Our target was a response regulatory domain-containing protein from Chloroflexota.

Target sequence: MVYFDGDIDHISTDPVRILLIEDDGSTADIIQVAMRSLGFPYKLDVAYSAEEGLQLWRYQPYNLLLTDYNLRGMTGLAVIQQLQSEGMNGPIVFFTAYDGVDVRRAAKQLGVSAYITKPFFVDQFVKTVRGLLPTQADEYGA

Starting binder sequence: PSFAEELIISLIEFLRDLNPEIAREYAREAKELIENTSDDKELAQKAHEVFKKYFRKWVRLENQ

In silico complex, binder last:
């Protein structure tokens, strides 16, 4: 274990990076405000379309995907499948107003980490996200 | 409490952390929804739409 002058090397301070794909601006804003209570450093990028979400993910890595099902042009399930074919392997929160056996089965087959129906409890959404991220204590040697 | 009533309570609490006056305004309108909507799924959807209205009001106040 080697330190520079100063304590920079013992700190991994890169925030957890989260991508939200949500084309309803009010819902995206609600989630952005709610995420202030996450309890540790994070960066949340918002894509307002499936295409923008795909572009953002391809450009830089994320630790967590949050996606709505009903996106203009393609479903959130199709986005997940596409990203997984490109090597994504992290937690996924999938939220939908369209709750049905086929949607649940497809989400389960893709390995979605949490399936949330709309309307959702804002505090439970944040608790779910918090539980799916690596603990900051683990990253700092707890 | 029903699913919609639990949702309403949680939305009031969320708004209260942002702005207590807005939370009170939402709660008054939500009470009217509870009194006038018998179907729980319909109540949940209406309560969420009214919540979005008051959330947007809060956003506008924060941007003053």
């Amino acid at each position: 274990m080697v330190y520079f002058d100063g304590d920079i090397d013992h700190i991994s301070t890169d925030p957890v990076r989260i991508l939200l794909i949500e084309d309803d601006g009010s819902t995206a804003d609600i989630i952005q405000v709610a995420m202030r209570s996450l309890g540790f450093p994070y960066k949340l990028d918002v894509a307002y379309s499936a295409e923008e979400g795909l572009q953002l993910w391809r450009y830089q890595p994320y630790n967590l995907l949050l996606t709505d099902y009903n996106l203009r042009g393609m479903t959130g399930l199709a986005v997940i499948q596409q990203l997984q074919s490109e090597g994504m392997n992290g937690p996924i929160v999938f939220f939908t107003a369209y709750d049905g056996v086929d949607v649940r089965r497809a989400a389960k087959q893709l390995g979605v980490s949490a399936y949330i129906t709309k309307p959702f409890f804002v505090d439970q959404f944040v608790k779910t996200v918090r539980g799916l991220l690596p603990t900051q204590a683990d990253e700092y040697g707890a | 409490p029903s699913f919609a009533e639990e949702l309403i309570i949680s939305l009031i609490e969320f708004l209260r952390d942002l702005n207590p006056e807005i939370a009170r305004e939402y709660a008054r309108e939500a009470k009217e929804l509870i009194e006038n909507t018998s179907d729980d799924k319909e109540l949940a959807q209406k309560a969420h739409e009214v919540f979005k209205k008051y959330f947007r009001k809060w956003v506008r106040l924060e941007n003053q």

Nothing here was measured in a lab: every structure and every effect on binding was a computed prediction.

## Round 1: S10Y

With S10Y, predicted binding trailed far behind that of the starting design, our first lead. The binder's S10, in helix 1, had rested against F121 on a target loop. With tyrosine there, no reliable complex emerged, perhaps because a ring needed more room than the little serine had occupied.

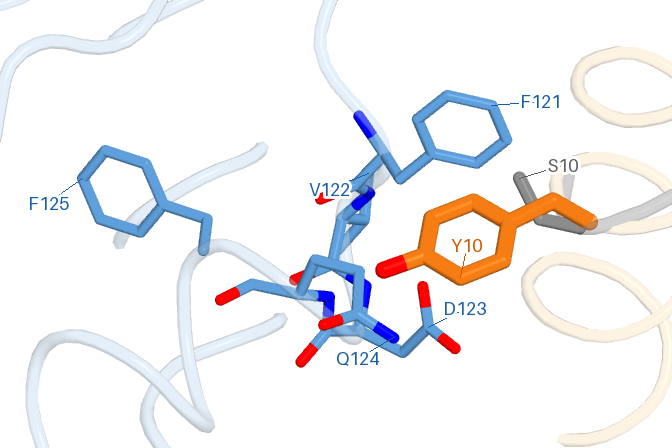
S10Y is laid onto the earlier pose near target F121 and V122, with the old side chain gray, the new one orange and target residues blue. Each close-up shows one of several predicted models, with close polar atoms joined by dashes; the discussion ignores those that don't recur across predictions.

## Round 2: F3L

In terms of binding, F3L presumably made the binder inferior to the current lead. F3, near the start of helix 1, also leaned on target F121, and the leucine variant could not be placed with confidence. Leucine kept the greasy character, so the flat ring itself may have mattered.

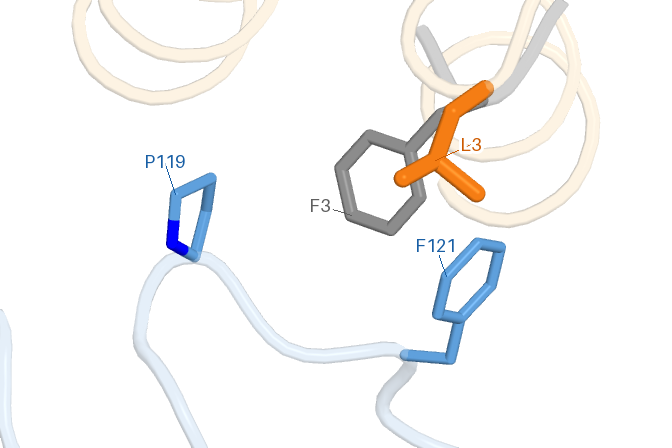
F3L is shown with target P119 and F121.

## Round 3: F51W and K52Y

We come to a pair in helix 3, F51W and K52Y, with which predicted binding deteriorated sharply. The binder's F51 had touched target I30, while K52 formed a salt bridge with target D24. The variant had no dependable pose. Crowding by tryptophan or loss of the positive charge could have been responsible, and this round could not separate them.

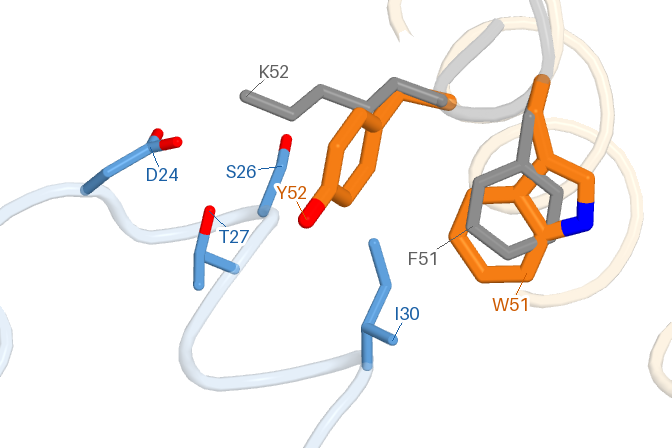
F51W and K52Y are laid onto the earlier pose beside target D24, S26, T27 and I30.

## Round 4: F14I

The F14I variant probably bound the target much worse. From helix 1, F14 had reached across a hydrophobic patch made of target I30, V33, A34 and V122. Isoleucine left the docking uncertain, and I would infer that a shorter, branched side chain could not cover the same surface.

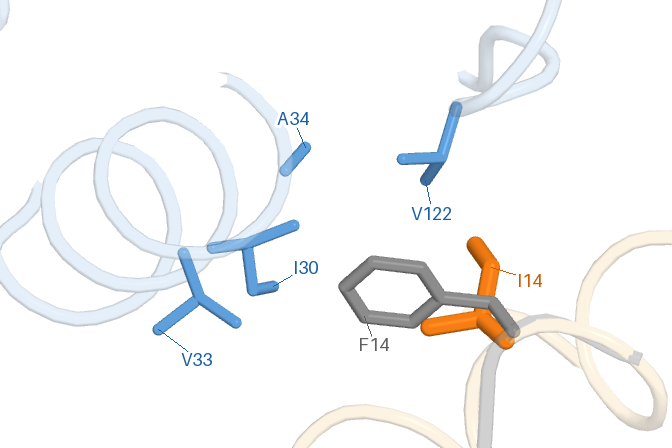
F14I is shown with target I30, V33, A34 and V122.

## Round 5: F14Y and Q45A

Relative to the current lead, F14Y with Q45A seemed to strongly disfavor complex formation. No trustworthy pose remained. Tyrosine brought a hydroxyl to F14's greasy patch, where burying it could be costly. But the binder's Q45, in helix 3, had grazed target P119, so we cannot blame tyrosine alone.

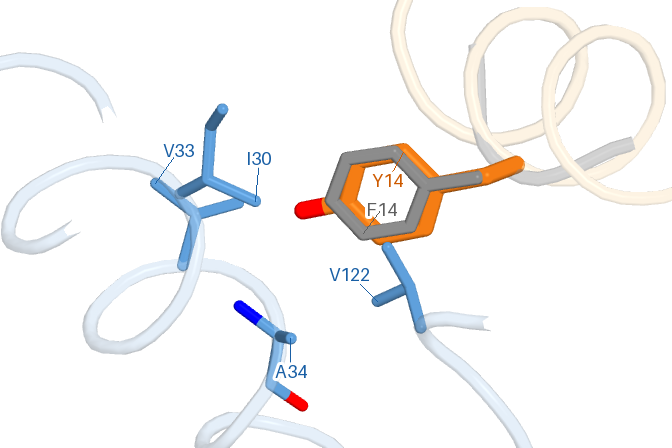
F14Y is laid onto the earlier pose among target I30, V33, A34 and V122.

## Round 6: S10W

Predicted binding by the S10W variant fell far short of the current lead's. The serine's contact with target F121 again gave way to an unsettled complex. Tryptophan and tyrosine told the same story, suggesting that this spot had little space for a large ring.

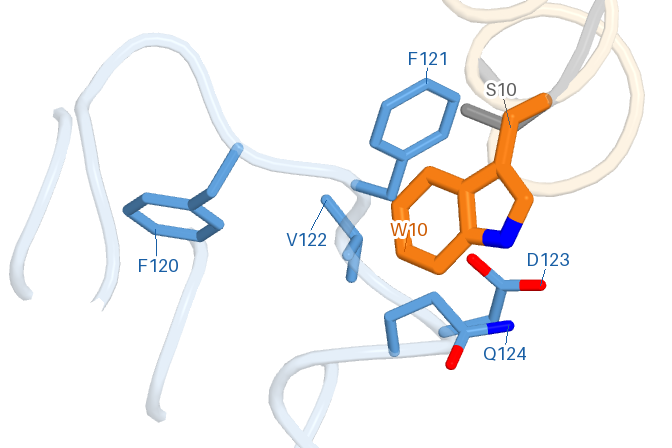
S10W is laid onto the earlier pose near target F120, F121 and V122.

## Round 7: L18F

L18F presumably made a far inferior binder. L18, farther along helix 1, had nestled against V33 on the target's helix, and with phenylalanine the arrangement became uncertain. Both side chains are hydrophobic, so size or shape was the likelier difficulty.

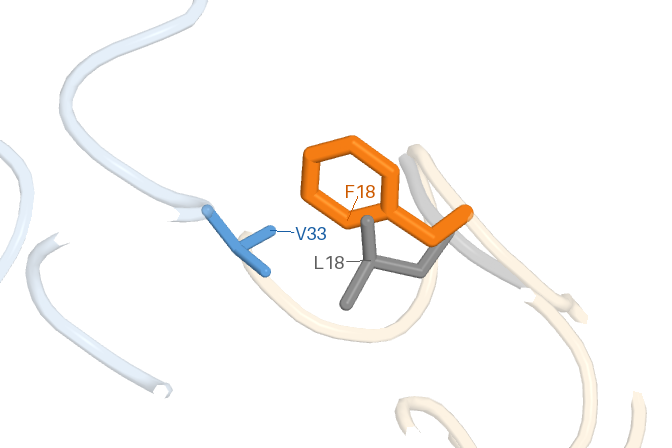
L18F is laid onto the earlier pose next to target V33.

## Round 8: A44R

With A44R, computed binding deteriorated steeply. The binder's A44, in helix 3, had only brushed target P119, yet the arginine variant found no convincing pose. A long, charged side chain may have been hard to accommodate beside that proline.

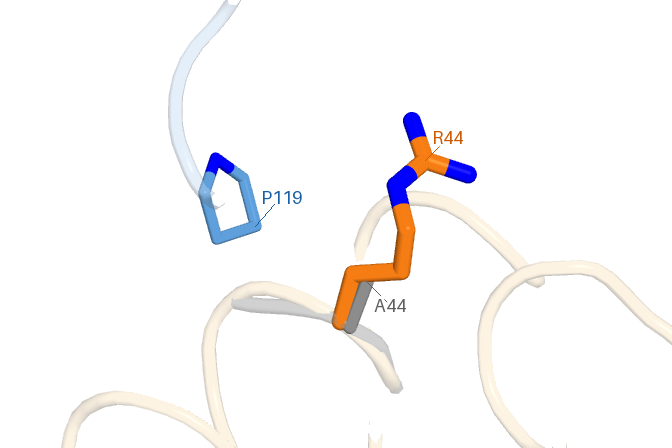
A44R is laid onto the earlier pose next to target P119.

## Round 9: A44V

The A44V variant probably bound much worse too, and also lacked a reliable pose. Valine is neutral, so charge could not explain both results. Perhaps anything larger than alanine was crowded near target P119, although the faint original contact offered little evidence.

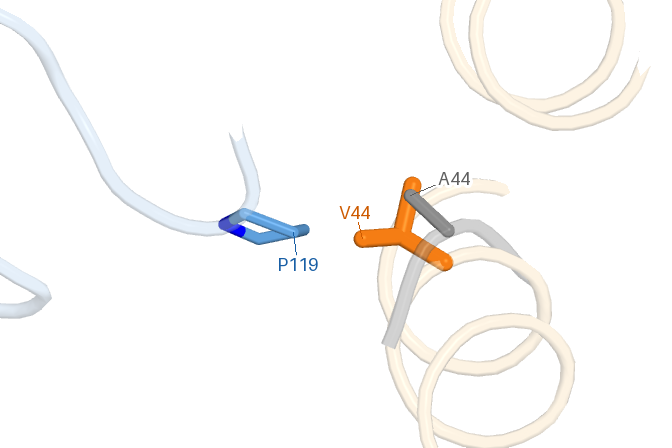
A44V is shown with target P119.

## Round 10: F55V and R56K

Together, F55V and R56K in helix 3 seemed to favor complex formation, and the pair became the current lead. F55 had covered target D29, I30 and V33, whereas valine kept only D29 and I30. R56 had hydrogen-bonded to target S26, while lysine found no lasting partner.

Those sound like losses, but the neighbors gained: binder F51 now reached target V122, and K52 lay against target S26 and I30. The smaller side chains may have let the helix settle more snugly, though neither substitution was tested alone.

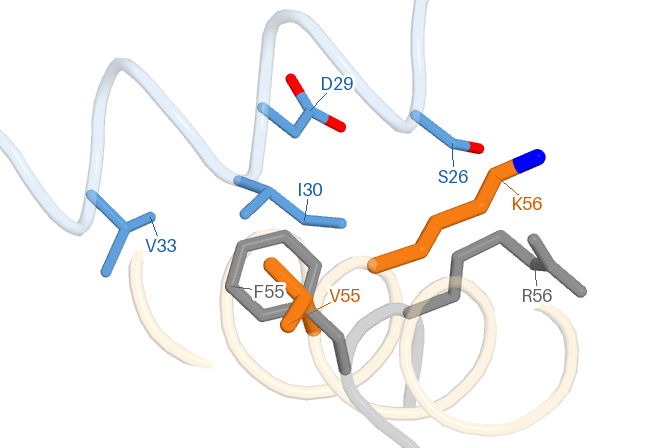
F55V and R56K are shown with target S26, D29, I30 and V33.

## Round 11: F3D

Predicted binding by the F3D variant trailed that of the current lead. Aspartate scarcely reached target F121, where the phenylalanine had sat, and far away the binder's W58 lost contact with target R36. Since leucine had also fallen short, the best reading was that F121 preferred an aromatic partner here.

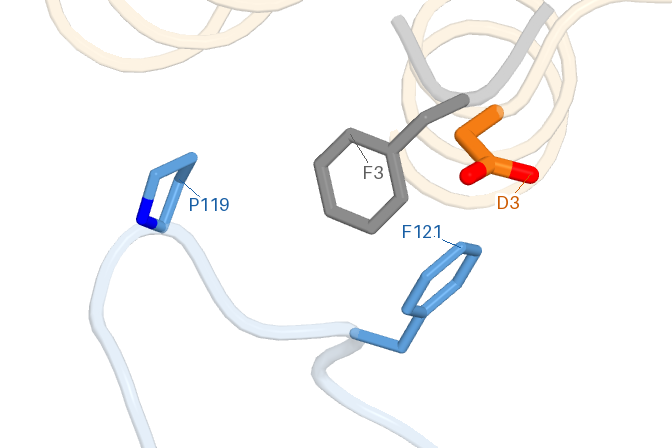
F3D is shown with target P119 and F121.

## Round 12: L11Q

In terms of binding, L11Q presumably made the binder far superior to the current lead, and it was carried forward. L11, in helix 1, had just skimmed target V122, and glutamine made no persistent contact with the target. The contacts did not explain this large gain. An effect on how the binder's own helices sat together is possible, but only a guess.

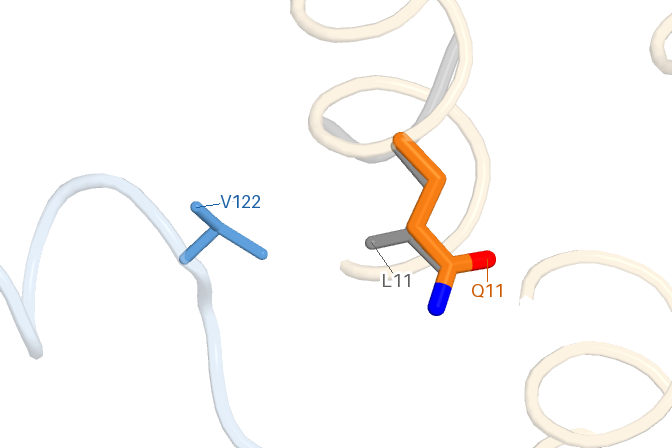
L11Q is shown with target V122.

## Round 13: H48W

With H48W, predicted binding improved, and this substitution joined the current lead. The histidine in helix 3 had rested on target P119. Tryptophan kept that contact and extended to target I30 and F120. Its broad ring system plausibly filled a hydrophobic space between the target's loop and helix.

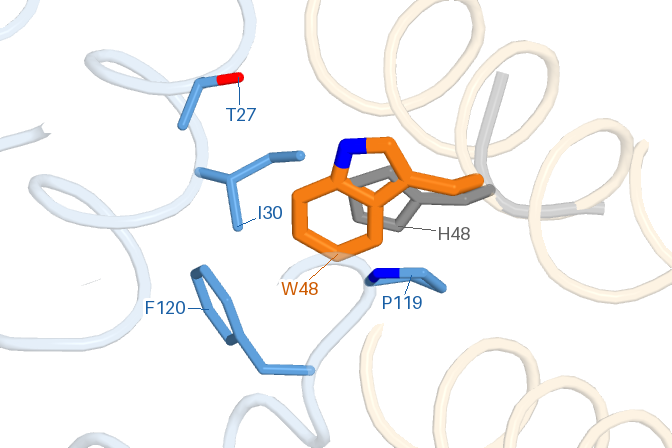
H48W is shown with target T27, I30, P119 and F120.

## Round 14: L7P

The L7P variant probably bound far worse than the current lead. The binder's L7 had spanned target P119 and F121. Proline kept only F121, and binder F3 lost its own hold on that ring. Proline has less reach and lacks a backbone hydrogen-bond donor, so it may also have distorted helix 1.

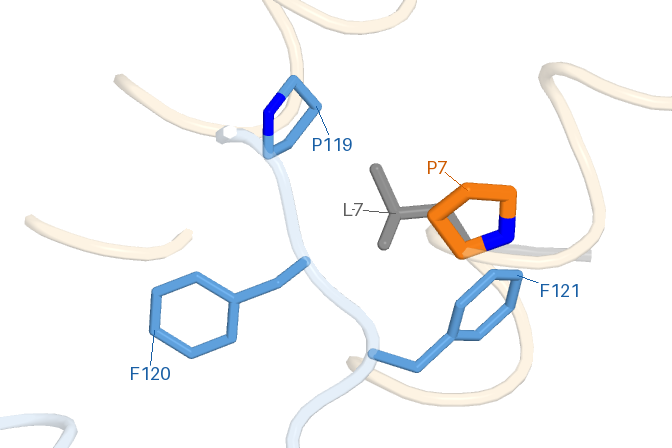
L7P is shown with target P119, F120 and F121.

## Round 15: E6R

E6R seemed to leave complex formation essentially unaffected, and it was not kept. Glutamate and arginine at this helix 1 position both lay against target F121. Reversing the charge mattered little, suggesting that the contact came from the carbon stretch both side chains share.

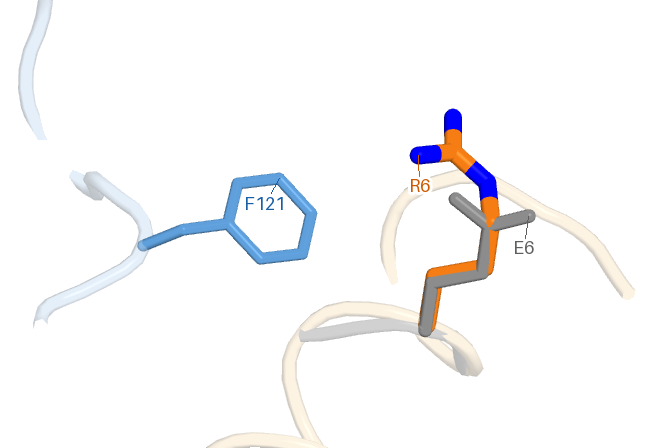
E6R is shown with target F121.

## Round 16: L7G

Predicted binding by the L7G variant lagged far behind the current lead's. Glycine lost target P119 and hardly met F121, and binder S10 also slipped off F121. Like proline, glycine removed leucine's hydrophobic reach and suits helices poorly, so either effect could have explained both results.

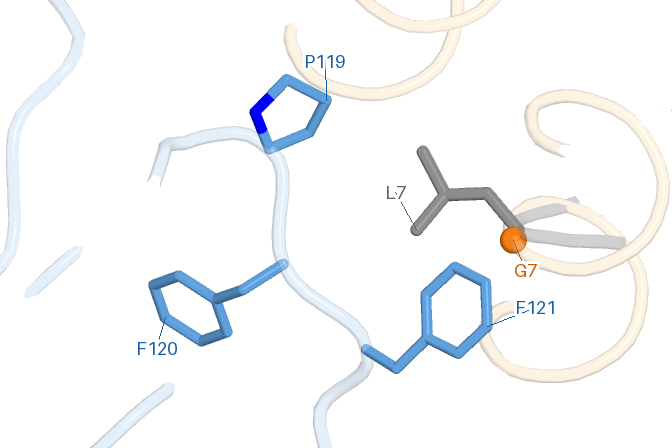
L7G is shown with target P119, F120 and F121.

## Round 17: R28N

R28N presumably left binding on par with the current lead, which stayed unchanged. In the binder's helix 2, neither arginine nor asparagine made steady contact with the target, consistent with a position outside the interface.

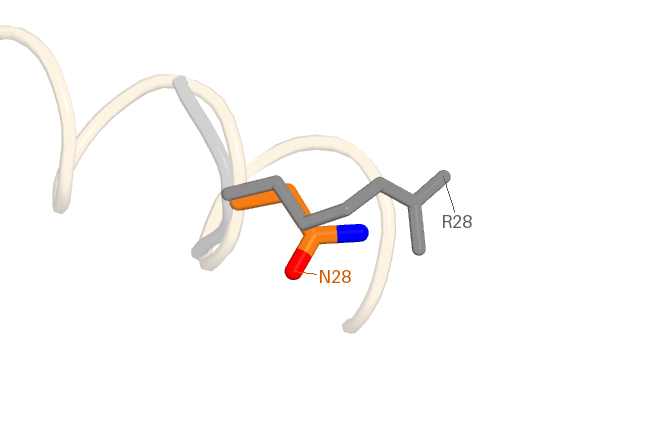
R28N is shown with no target residue close enough to be drawn.

## What the predictions favored

The best design carried L11Q, H48W, F55V and R56K. It was predicted to bind far better than the starting design, with a confidently modelled interface.

Final binder sequence: PSFAEELIISQIEFLRDLNPEIAREYAREAKELIENTSDDKELAQKAWEVFKKYVKKWVRLENQ

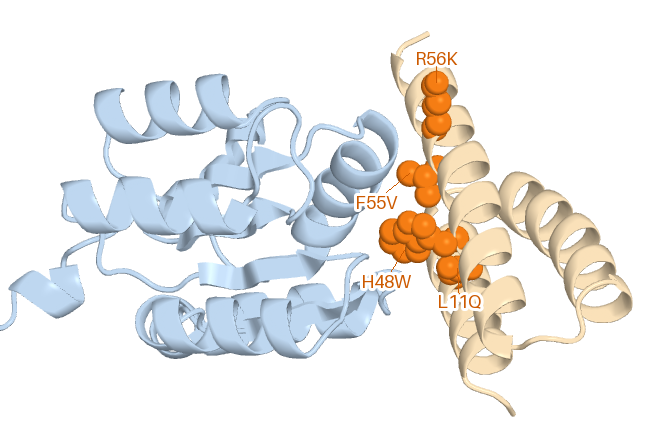
The final complex is shown with the target pale blue, the binder pale orange and side chains that differ from the start as orange spheres.

So what did this target want? At its loop from P119 to F121, the predictions favored a close, largely hydrophobic fit: an aromatic ring at binder position 3, leucine at 7, and tryptophan at 48 reaching across to target I30. Binder positions 10 and 44 did best staying small, while position 6 accepted a long side chain of either charge.

Along the target's helix and nearby V122, they favored phenylalanine at binder position 14 and leucine at 18. Binder F51 and W58 added to that surface, V59 touched target D29, and K52 paired with target D24, though none was tested alone. Valine at 55 and lysine at 56 were favored as a pair, and glutamine at 11 was favored without a steady target contact.

The predictions argued against large rings at binder positions 10 and 18, larger side chains at 44, proline or glycine at 7, and giving up the phenylalanines at 3 and 14. Added bulk paid off only at position 48, where it found more hydrophobic target surface to cover.